# Antibody variants against rare lipoprotein A

The antibody Fv covered a largely β-strand surface on rare lipoprotein A from Enterobacterales, together with adjoining loops and part of a helix. All structures and outcomes here were computed, and none was tested experimentally.

Target sequence: MSAPAAAASGRFVVQVGAVSDQTRAQQYQQRLSQQFSVPGRVIQNGAVWRIQLGPFASKAEASALQQRLQTEAQLQSFIASAQ

Starting design: VH: EVQLQQSGPELVQPGASVKISCKTSGYTFTLNIMHWVKQSHGKSLEWIGGINPDDGETSYKQSFKDKATLTVDKSSSTAYMELNSLTSEDSAVYYCATLWSHYWGQGTLVTVSA VL: DILLTQSPAILSVSPGERVSFSCRASQSIGIDLHWFQQRINGSPRLLIEYASWRASGIPSRFSGSGSGTDFTLTINSVESEDIADYYCQQLAAKRPTFGSGTKLEIK

Modelled complex:
Amino acid sequence: MSAPAAAASGRFVVQVGAVSDQTRAQQYQQRLSQQFSVPGRVIQNGAVWRIQLGPFASKAEASALQQRLQTEAQLQSFIASAQ
Amino acid sequence: EVQLQQSGPELVQPGASVKISCKTSGYTFTLNIMHWVKQSHGKSLEWIGGINPDDGETSYKQSFKDKATLTVDKSSSTAYMELNSLTSEDSAVYYCATLWSHYWGQGTLVTVSA
Amino acid sequence: DILLTQSPAILSVSPGERVSFSCRASQSIGIDLHWFQQRINGSPRLLIEYASWRASGIPSRFSGSGSGTDFTLTINSVESEDIADYYCQQLAAKRPTFGSGTKLEIK
Repeated sequence: MSAPAAAASGRFVVQVGAVSDQTRAQQYQQRLSQQFSVPGRVIQNGAVWRIQLGPFASKAEASALQQRLQTEAQLQSFIASAQ
Repeated sequence: EVQLQQSGPELVQPGASVKISCKTSGYTFTLNIMHWVKQSHGKSLEWIGGINPDDGETSYKQSFKDKATLTVDKSSSTAYMELNSLTSEDSAVYYCATLWSHYWGQGTLVTVSA
Repeated sequence: DILLTQSPAILSVSPGERVSFSCRASQSIGIDLHWFQQRINGSPRLLIEYASWRASGIPSRFSGSGSGTDFTLTINSVESEDIADYYCQQLAAKRPTFGSGTKLEIK
């Protein structure tokens, strides 16, 4: 009995914002990734680029980052399932 | 193209309920919080609540917890807000908004007639 | 919840003048402060995101500044099309809040 290969790709992302300029969004994502030592990416929806940090294998790991974003950067965020 | 299309205006009597729809297209519905905002005539924008379509989790401003109910239908990418026990103070334009407030619906006028 | 206080309630200026709008947060919100314009009968339109980043397509006469608790939106040279209400918003992922707004009138 083994755990599924749960999350080689990660099951959870932390969404931290959206920016209307692609270059600014990429720079912001990179700064957040460096500050919090996590991977990230930007994803386009219409004329907006959403900023995701992660992915994370567990919701607990995503929640820990969410708490750090709030306390260290005053950024609210929400967790979503990465499919 | 991202679109948020709200249902049309409502003229209702006090005590009734109304359900406003916000049909979306052009973005990933389940990955973005849908927010609802009230604006009474000549007054400021007031956040009502938000819903995460992924898991249905909601949050509400305290003053709206007994007034508004937010739901989603993932299969149609549509968000709903139901307002109950309407009074004249509920007469307002109601907006849906998503993608960190980058996109807004056109607004739904609710008029509660005396 | 975070309270956003906007001042003044009304600004009345002549075309070409420089105007500034103030928004104060009840606690530090870093740069998570965003500015919206709403013309009569229109939906809100994002002007400035993250305190100082002009949104795509917004004229260069609009700018924003501040961090923490004190934020300012500035229109360097007001045009007649700028007649509108202006709102600050904490663009929280789950629980946004809005300031009470400032009405801009053009003499």

Binder residues carry H: for the heavy chain or L: for the light chain, and target residues have no prefix. Numbering is sequential along each chain. At the start, the heavy chain covered Q15–A18, N45–R50 and F78–S81, while the light chain met A18–S20, helical R24 and Y28, and Q76–F78.

## 1. L:I29F/L:W53Y/L:A93G/L:P96G

Predicted binding was improved, and all four mutations were kept. In CDR-L2, the smaller L:Y53 retained the tryptophan's contact with R24 but gave up V19 and Y28. L:G93 only grazed Q76–F78, where alanine had packed, and neither L:F29 nor L:G96 made steady contact. Elsewhere, H:D54 settled against A80 and S81, and H:H102 hydrogen-bonded to S20, so the benefit may have been indirect.

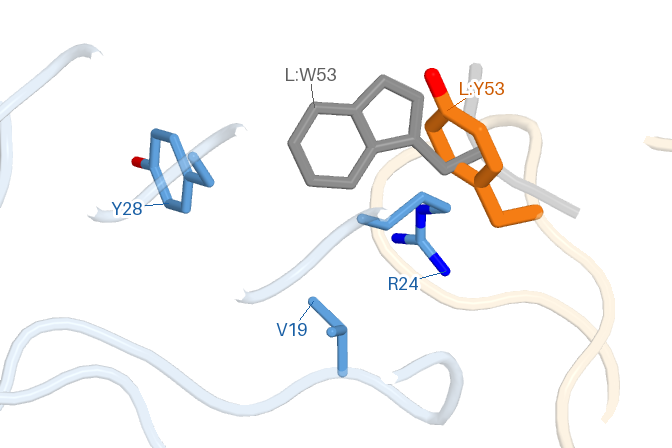
L:W53Y beside V19, R24 and Y28, with the old side chain gray, the new one orange and target residues blue. Dashes in these pictures mark polar contacts in a single prediction; only those that persist from model to model count as bonds in the text.

## 2. H:N52R/H:D54T/H:L99M/L:E49D

This variant was much less likely to bind, by the model, and was dropped. It could not be placed reliably on the target. Previously, H:N52 and H:D54 had hydrogen-bonded to I79 and S81, and H:L99 had rested against N45 and R50. The framework residue L:E49 had bonded to S20 and formed a salt bridge with R24, which a shorter aspartate might struggle to reach.

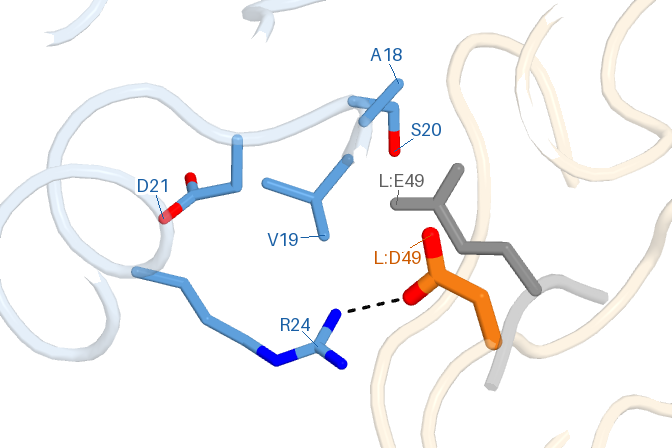
L:E49D beside target residues A18–D21 and R24.

## 3. H:T28V/H:I33L/L:Y53M/L:G93V

Predicted binding was sharply reduced, and the set was discarded. H:V28 stayed marginal near N45, H:L33 still met F78, L:M53 added V19 to its R24 contact, and L:V93 packed against Q76–F78. The L:E49 salt bridge and the packing of H:W100 against R50 disappeared, however, suggesting that the added hydrophobic contact came at the expense of more useful interactions.

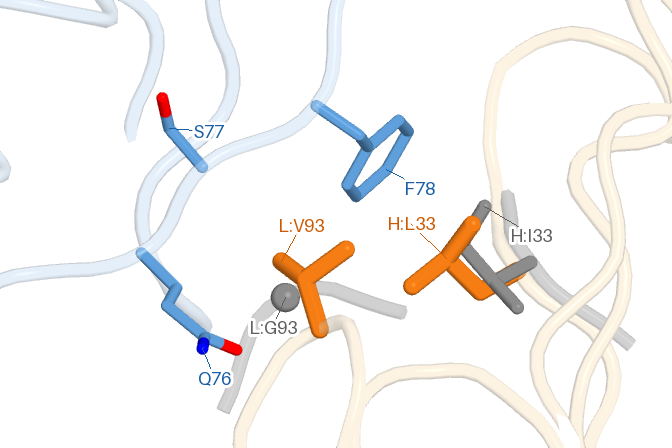
L:G93V and H:I33L beside Q76, S77 and F78.

## 4. L:E49L/L:Y53D

The pair was predicted to be very harmful and was not kept. L:L49 retained contact with V19 but, lacking a carboxylate, lost the S20 hydrogen bonds and R24 salt bridge. L:D53 took over the salt bridge and bonded to the S20 backbone. Relocating the charge apparently did not replace the original glutamate and tyrosine arrangement.

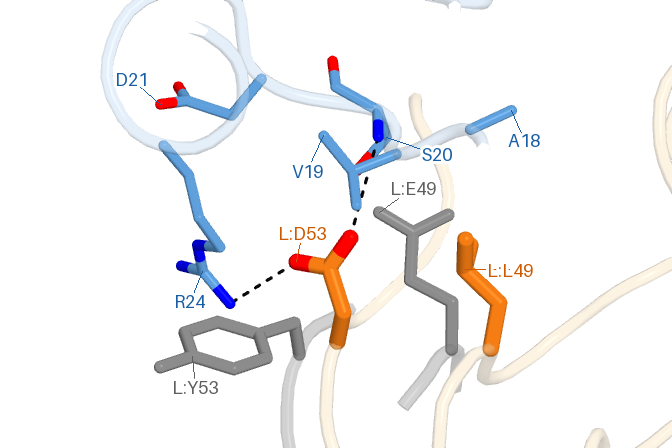
L:E49L and L:Y53D beside A18–D21 and R24.

## 5. H:Y27S/L:E49G/L:A55L/L:S56N

These mutations greatly reduced predicted binding and were dropped. The model found no dependable binding position. Serine removed the H:Y27 ring that had lain against N45, and glycine removed the side chain engaging V19, S20 and R24. Those losses seemed likelier causes than the changes at L:55 and L:56, which had only brushed the target.

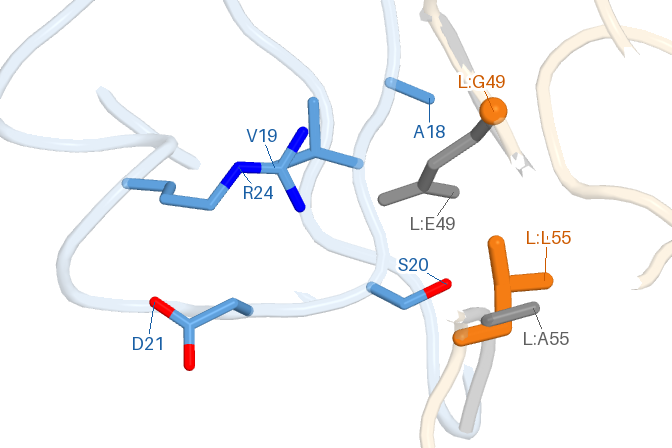
L:E49G and L:A55L near A18–D21 and R24, with the variant overlaid on the earlier design's pose.

## 6. H:L31G/H:W100H

By the model, this variant was more likely to bind, and it became the best design so far. H:L31 had packed against R50 and bonded to Q15 through its backbone, whereas the H:G31 backbone bonded to R50. In CDR-H3, tryptophan had spanned Q15–A18, R50 and F78, but histidine packed only against A18. Nearby, H:T28 gained a hydrogen bond to N45, and H:N32 gained bonds to Q15 and N45. Removing bulk plausibly let CDR-H1 approach this polar patch.

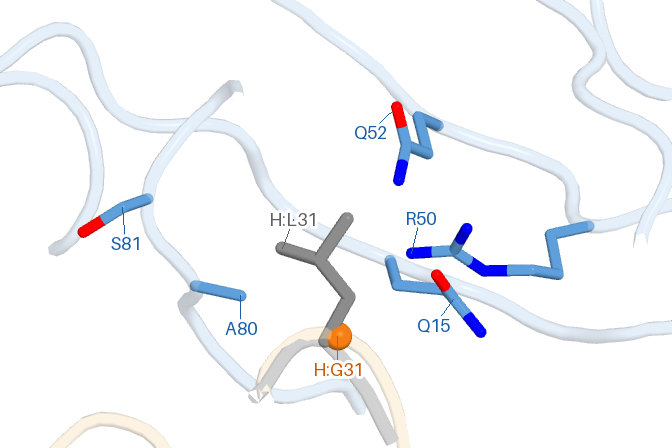
H:L31G among Q15, R50, Q52, A80 and S81.

## 7. H:Y103T/L:Y53Q

A large reduction in predicted binding ruled out this pair. H:Y103 had bonded to the A47 backbone and packed against V48, and the shorter threonine reached neither. H:N32 also lost its bonds to Q15 and R50. L:Q53 added a hydrogen bond to R24, which apparently could not offset the heavy-chain losses.

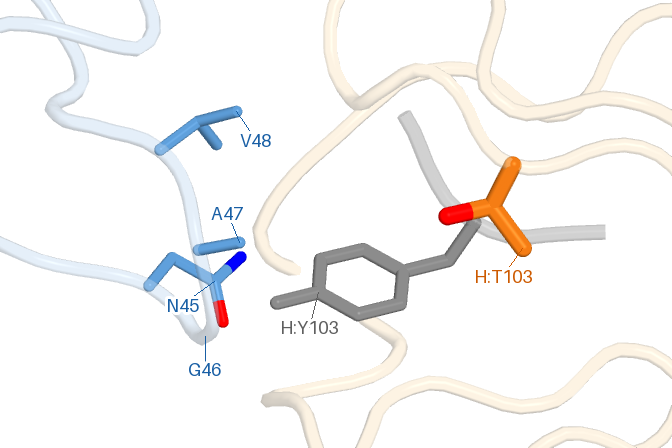
H:Y103T beside N45, G46, A47 and V48.

## 8. H:N52S/L:G93P

This variant was far less likely to bind in the model and was set aside. In CDR-H2, serine lost the hydrogen bond that asparagine had made to the I79 backbone. L:P93 packed against Q76–F78, closer than glycine had, but H:N32 lost its bonds to Q15, N45 and R50. Either the shorter side chain or the rigid proline may have shifted the fit.

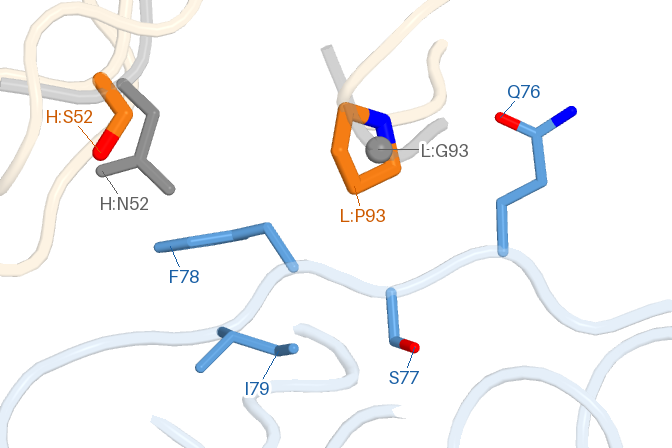
L:G93P and H:N52S beside Q76–I79.

## 9. H:D54F/L:E49V

Predicted binding was reduced, so neither mutation was retained. H:F54 traded the aspartate's S81 hydrogen bonds for packing against F12 and I79–S81. L:V49 lost the polar contacts with S20 and R24 and scarcely reached V19. The broader aromatic contact seemingly fell short of compensating for the polar losses at both sites.

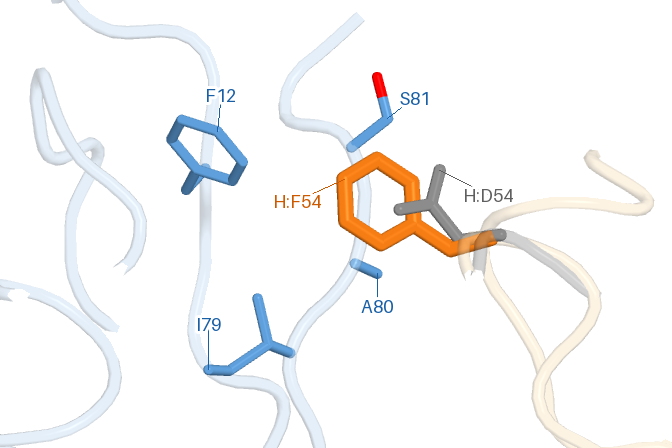
H:D54F beside F12, I79, A80 and S81.

## 10. H:D54E/H:D55R

These CDR-H2 mutations were predicted to be strongly harmful and were discarded. H:E54 kept the charge but lost the S81 hydrogen bonds, suggesting that aspartate's length mattered. H:R55 replaced a salt bridge to K59 with a close, probably repulsive, pairing of positive charges. H:E57 formed a new bridge to K59 without rescuing the variant.

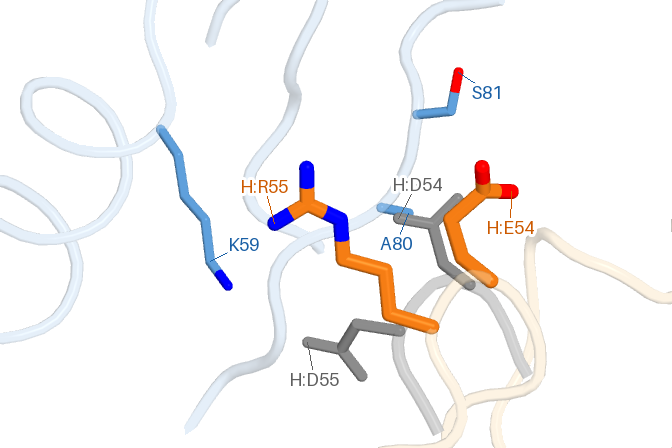
H:D54E and H:D55R near K59, A80 and S81.

## 11. H:N32E/H:I33V

Predicted binding fell steeply, and the best design so far stood. H:E32 formed a salt bridge with R50 and kept a bond to N45, but lost Q15. H:V33 still met F78, while H:L99 no longer packed against R50. An amide both donates and accepts hydrogen bonds, which may have suited this cluster better than a carboxylate that only accepts.

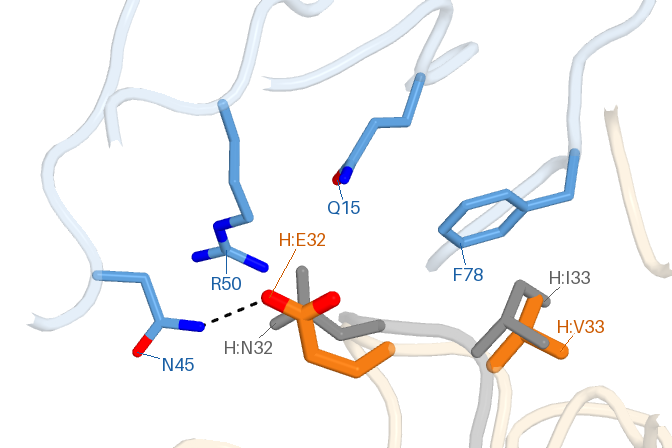
H:N32E and H:I33V beside Q15, N45, R50 and F78.

## 12. L:F29Y/L:D32G

The pair was predicted to be helpful and was carried forward. Neither CDR-L1 position had made steady contact before; afterwards L:Y29 grazed Q74 and Q76, and L:G32 remained uninvolved. In the heavy chain, H:T28 gained a hydrogen bond to R50, and H:H100 bonded to Q15 and packed against G17, although H:Y103 left V48. Local contacts did not explain the improvement, which may have reflected a small repositioning.

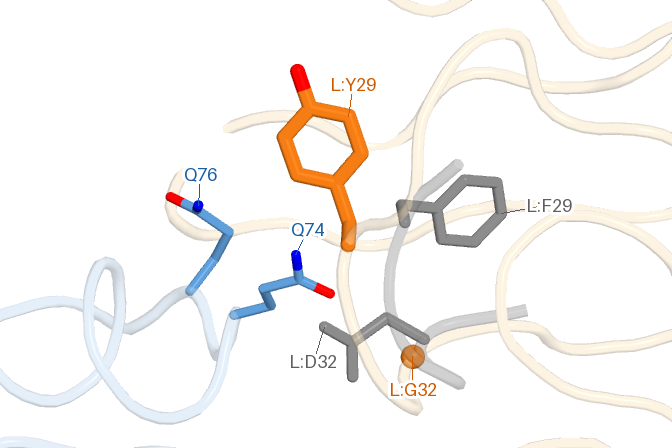
L:F29Y and L:D32G near Q74 and Q76, with the old binder overlaid on the new pose.

## 13. H:Y27H/L:E49F

The model rated this variant much less likely to bind, and it was dropped. Its placement was too uncertain to assign contacts. Histidine shrank the ring that had met N45, while phenylalanine could reproduce neither the glutamate's S20 hydrogen bonds nor its R24 salt bridge.

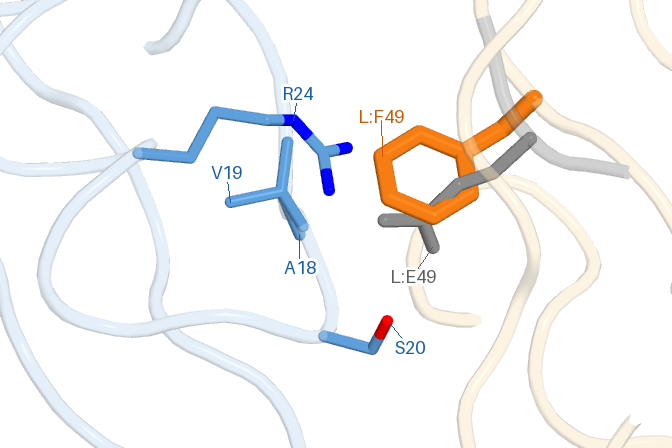
L:E49F near A18–S20 and R24, with the variant overlaid on the earlier design's pose.

## 14. H:N52W/L:S56L

Both mutations were discarded after predicted binding was severely reduced. No convincing complex emerged. L:S56 had been only loosely in touch with S20, so the likelier cause was a bulky tryptophan replacing the amide bonded to the I79 backbone.

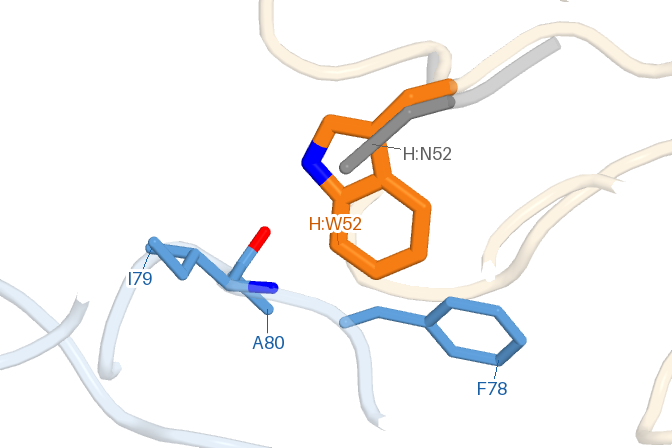
H:N52W beside F78, I79 and A80.

## 15. H:Y27W/L:Y29F

This combination was predicted to be very harmful and was not adopted. H:W27 still packed against N45, but H:T28 lost its bonds to N45 and R50, and H:N32 lost its bond to N45. The larger ring may have displaced CDR-H1. The return to L:F29 also removed a faint contact with Q76, and the two effects could not be separated.

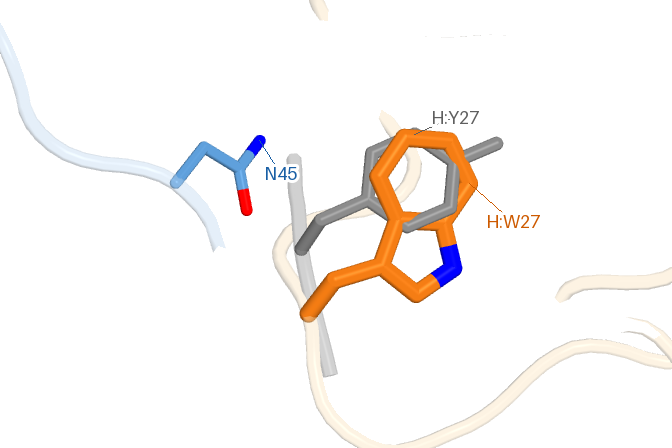
H:Y27W beside N45.

## 16. H:I33Y/H:H102Y

Predicted binding was reduced, and the pair was left out. H:Y33 maintained the F78 contact, while H:Y102 kept V48 and added packing and a hydrogen bond at A18. However, H:T28 lost its R50 bond, and H:D54 lost A80 and the S81 backbone. The extra bulk may have pushed those residues out of position.

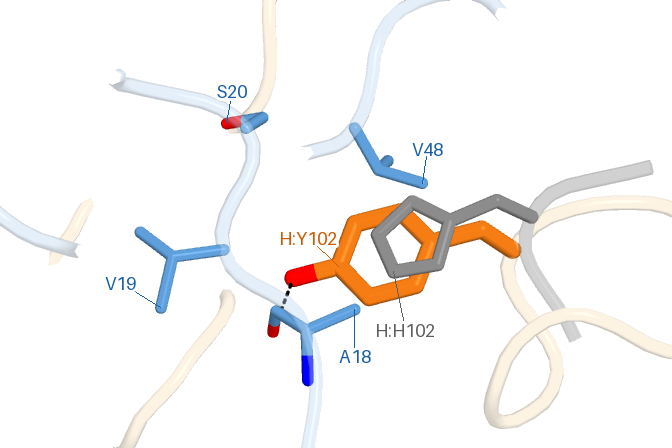
H:H102Y beside A18, V19, S20 and V48.

## Final design and target preferences

The best design was variant 12, which combined H:L31G/H:W100H with L:I29Y/L:D32G/L:W53Y/L:A93G/L:P96G. Its predicted binding was greatly improved over the start, and its interface was modelled with confidence.

Final design: VH: EVQLQQSGPELVQPGASVKISCKTSGYTFTGNIMHWVKQSHGKSLEWIGGINPDDGETSYKQSFKDKATLTVDKSSSTAYMELNSLTSEDSAVYYCATLHSHYWGQGTLVTVSA VL: DILLTQSPAILSVSPGERVSFSCRASQSYGIGLHWFQQRINGSPRLLIEYASYRASGIPSRFSGSGSGTDFTLTINSVESEDIADYYCQQLAGKRGTFGSGTKLEIK

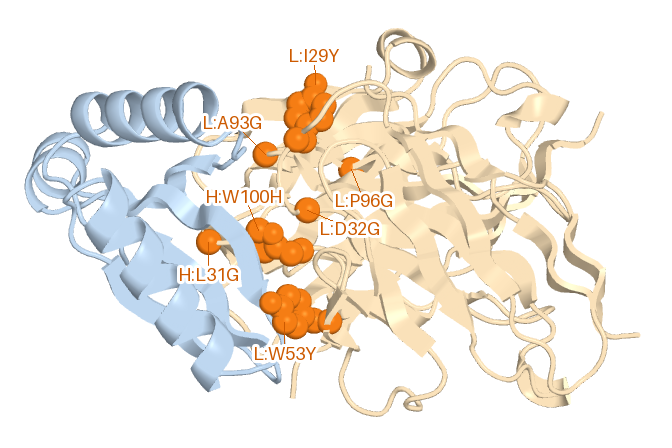
The final complex, with the target pale blue, the binder pale orange and side chains that differ from the start as orange spheres.

Because mutations were always combined, preferences at single positions remained inferences. The predictions favored compact, uncharged residues facing Q15, N45 and R50: H:T28, H:G31, H:N32 and H:H100, flanked by H:Y27 and H:L99. They also favored short polar side chains along the target's strand, with H:N52 bonding to I79 and H:D54 to S81. Acidic residues suited the basic sites, with H:D55 opposite K59 and L:E49 engaging R24 and S20. The modelled interface was completed by H:I33 against F78, H:Y103 reaching A47, and tyrosines at L:50 and L:53 against A18–V19 and R24.

The predictions argued against replacing L:E49, H:N52 or H:D54, placing positive charge near K59, or adding bulk at H:27, H:33 or L:93. Overall, they favored preserving the hydrogen bonds and salt bridges over gaining extra hydrophobic contact.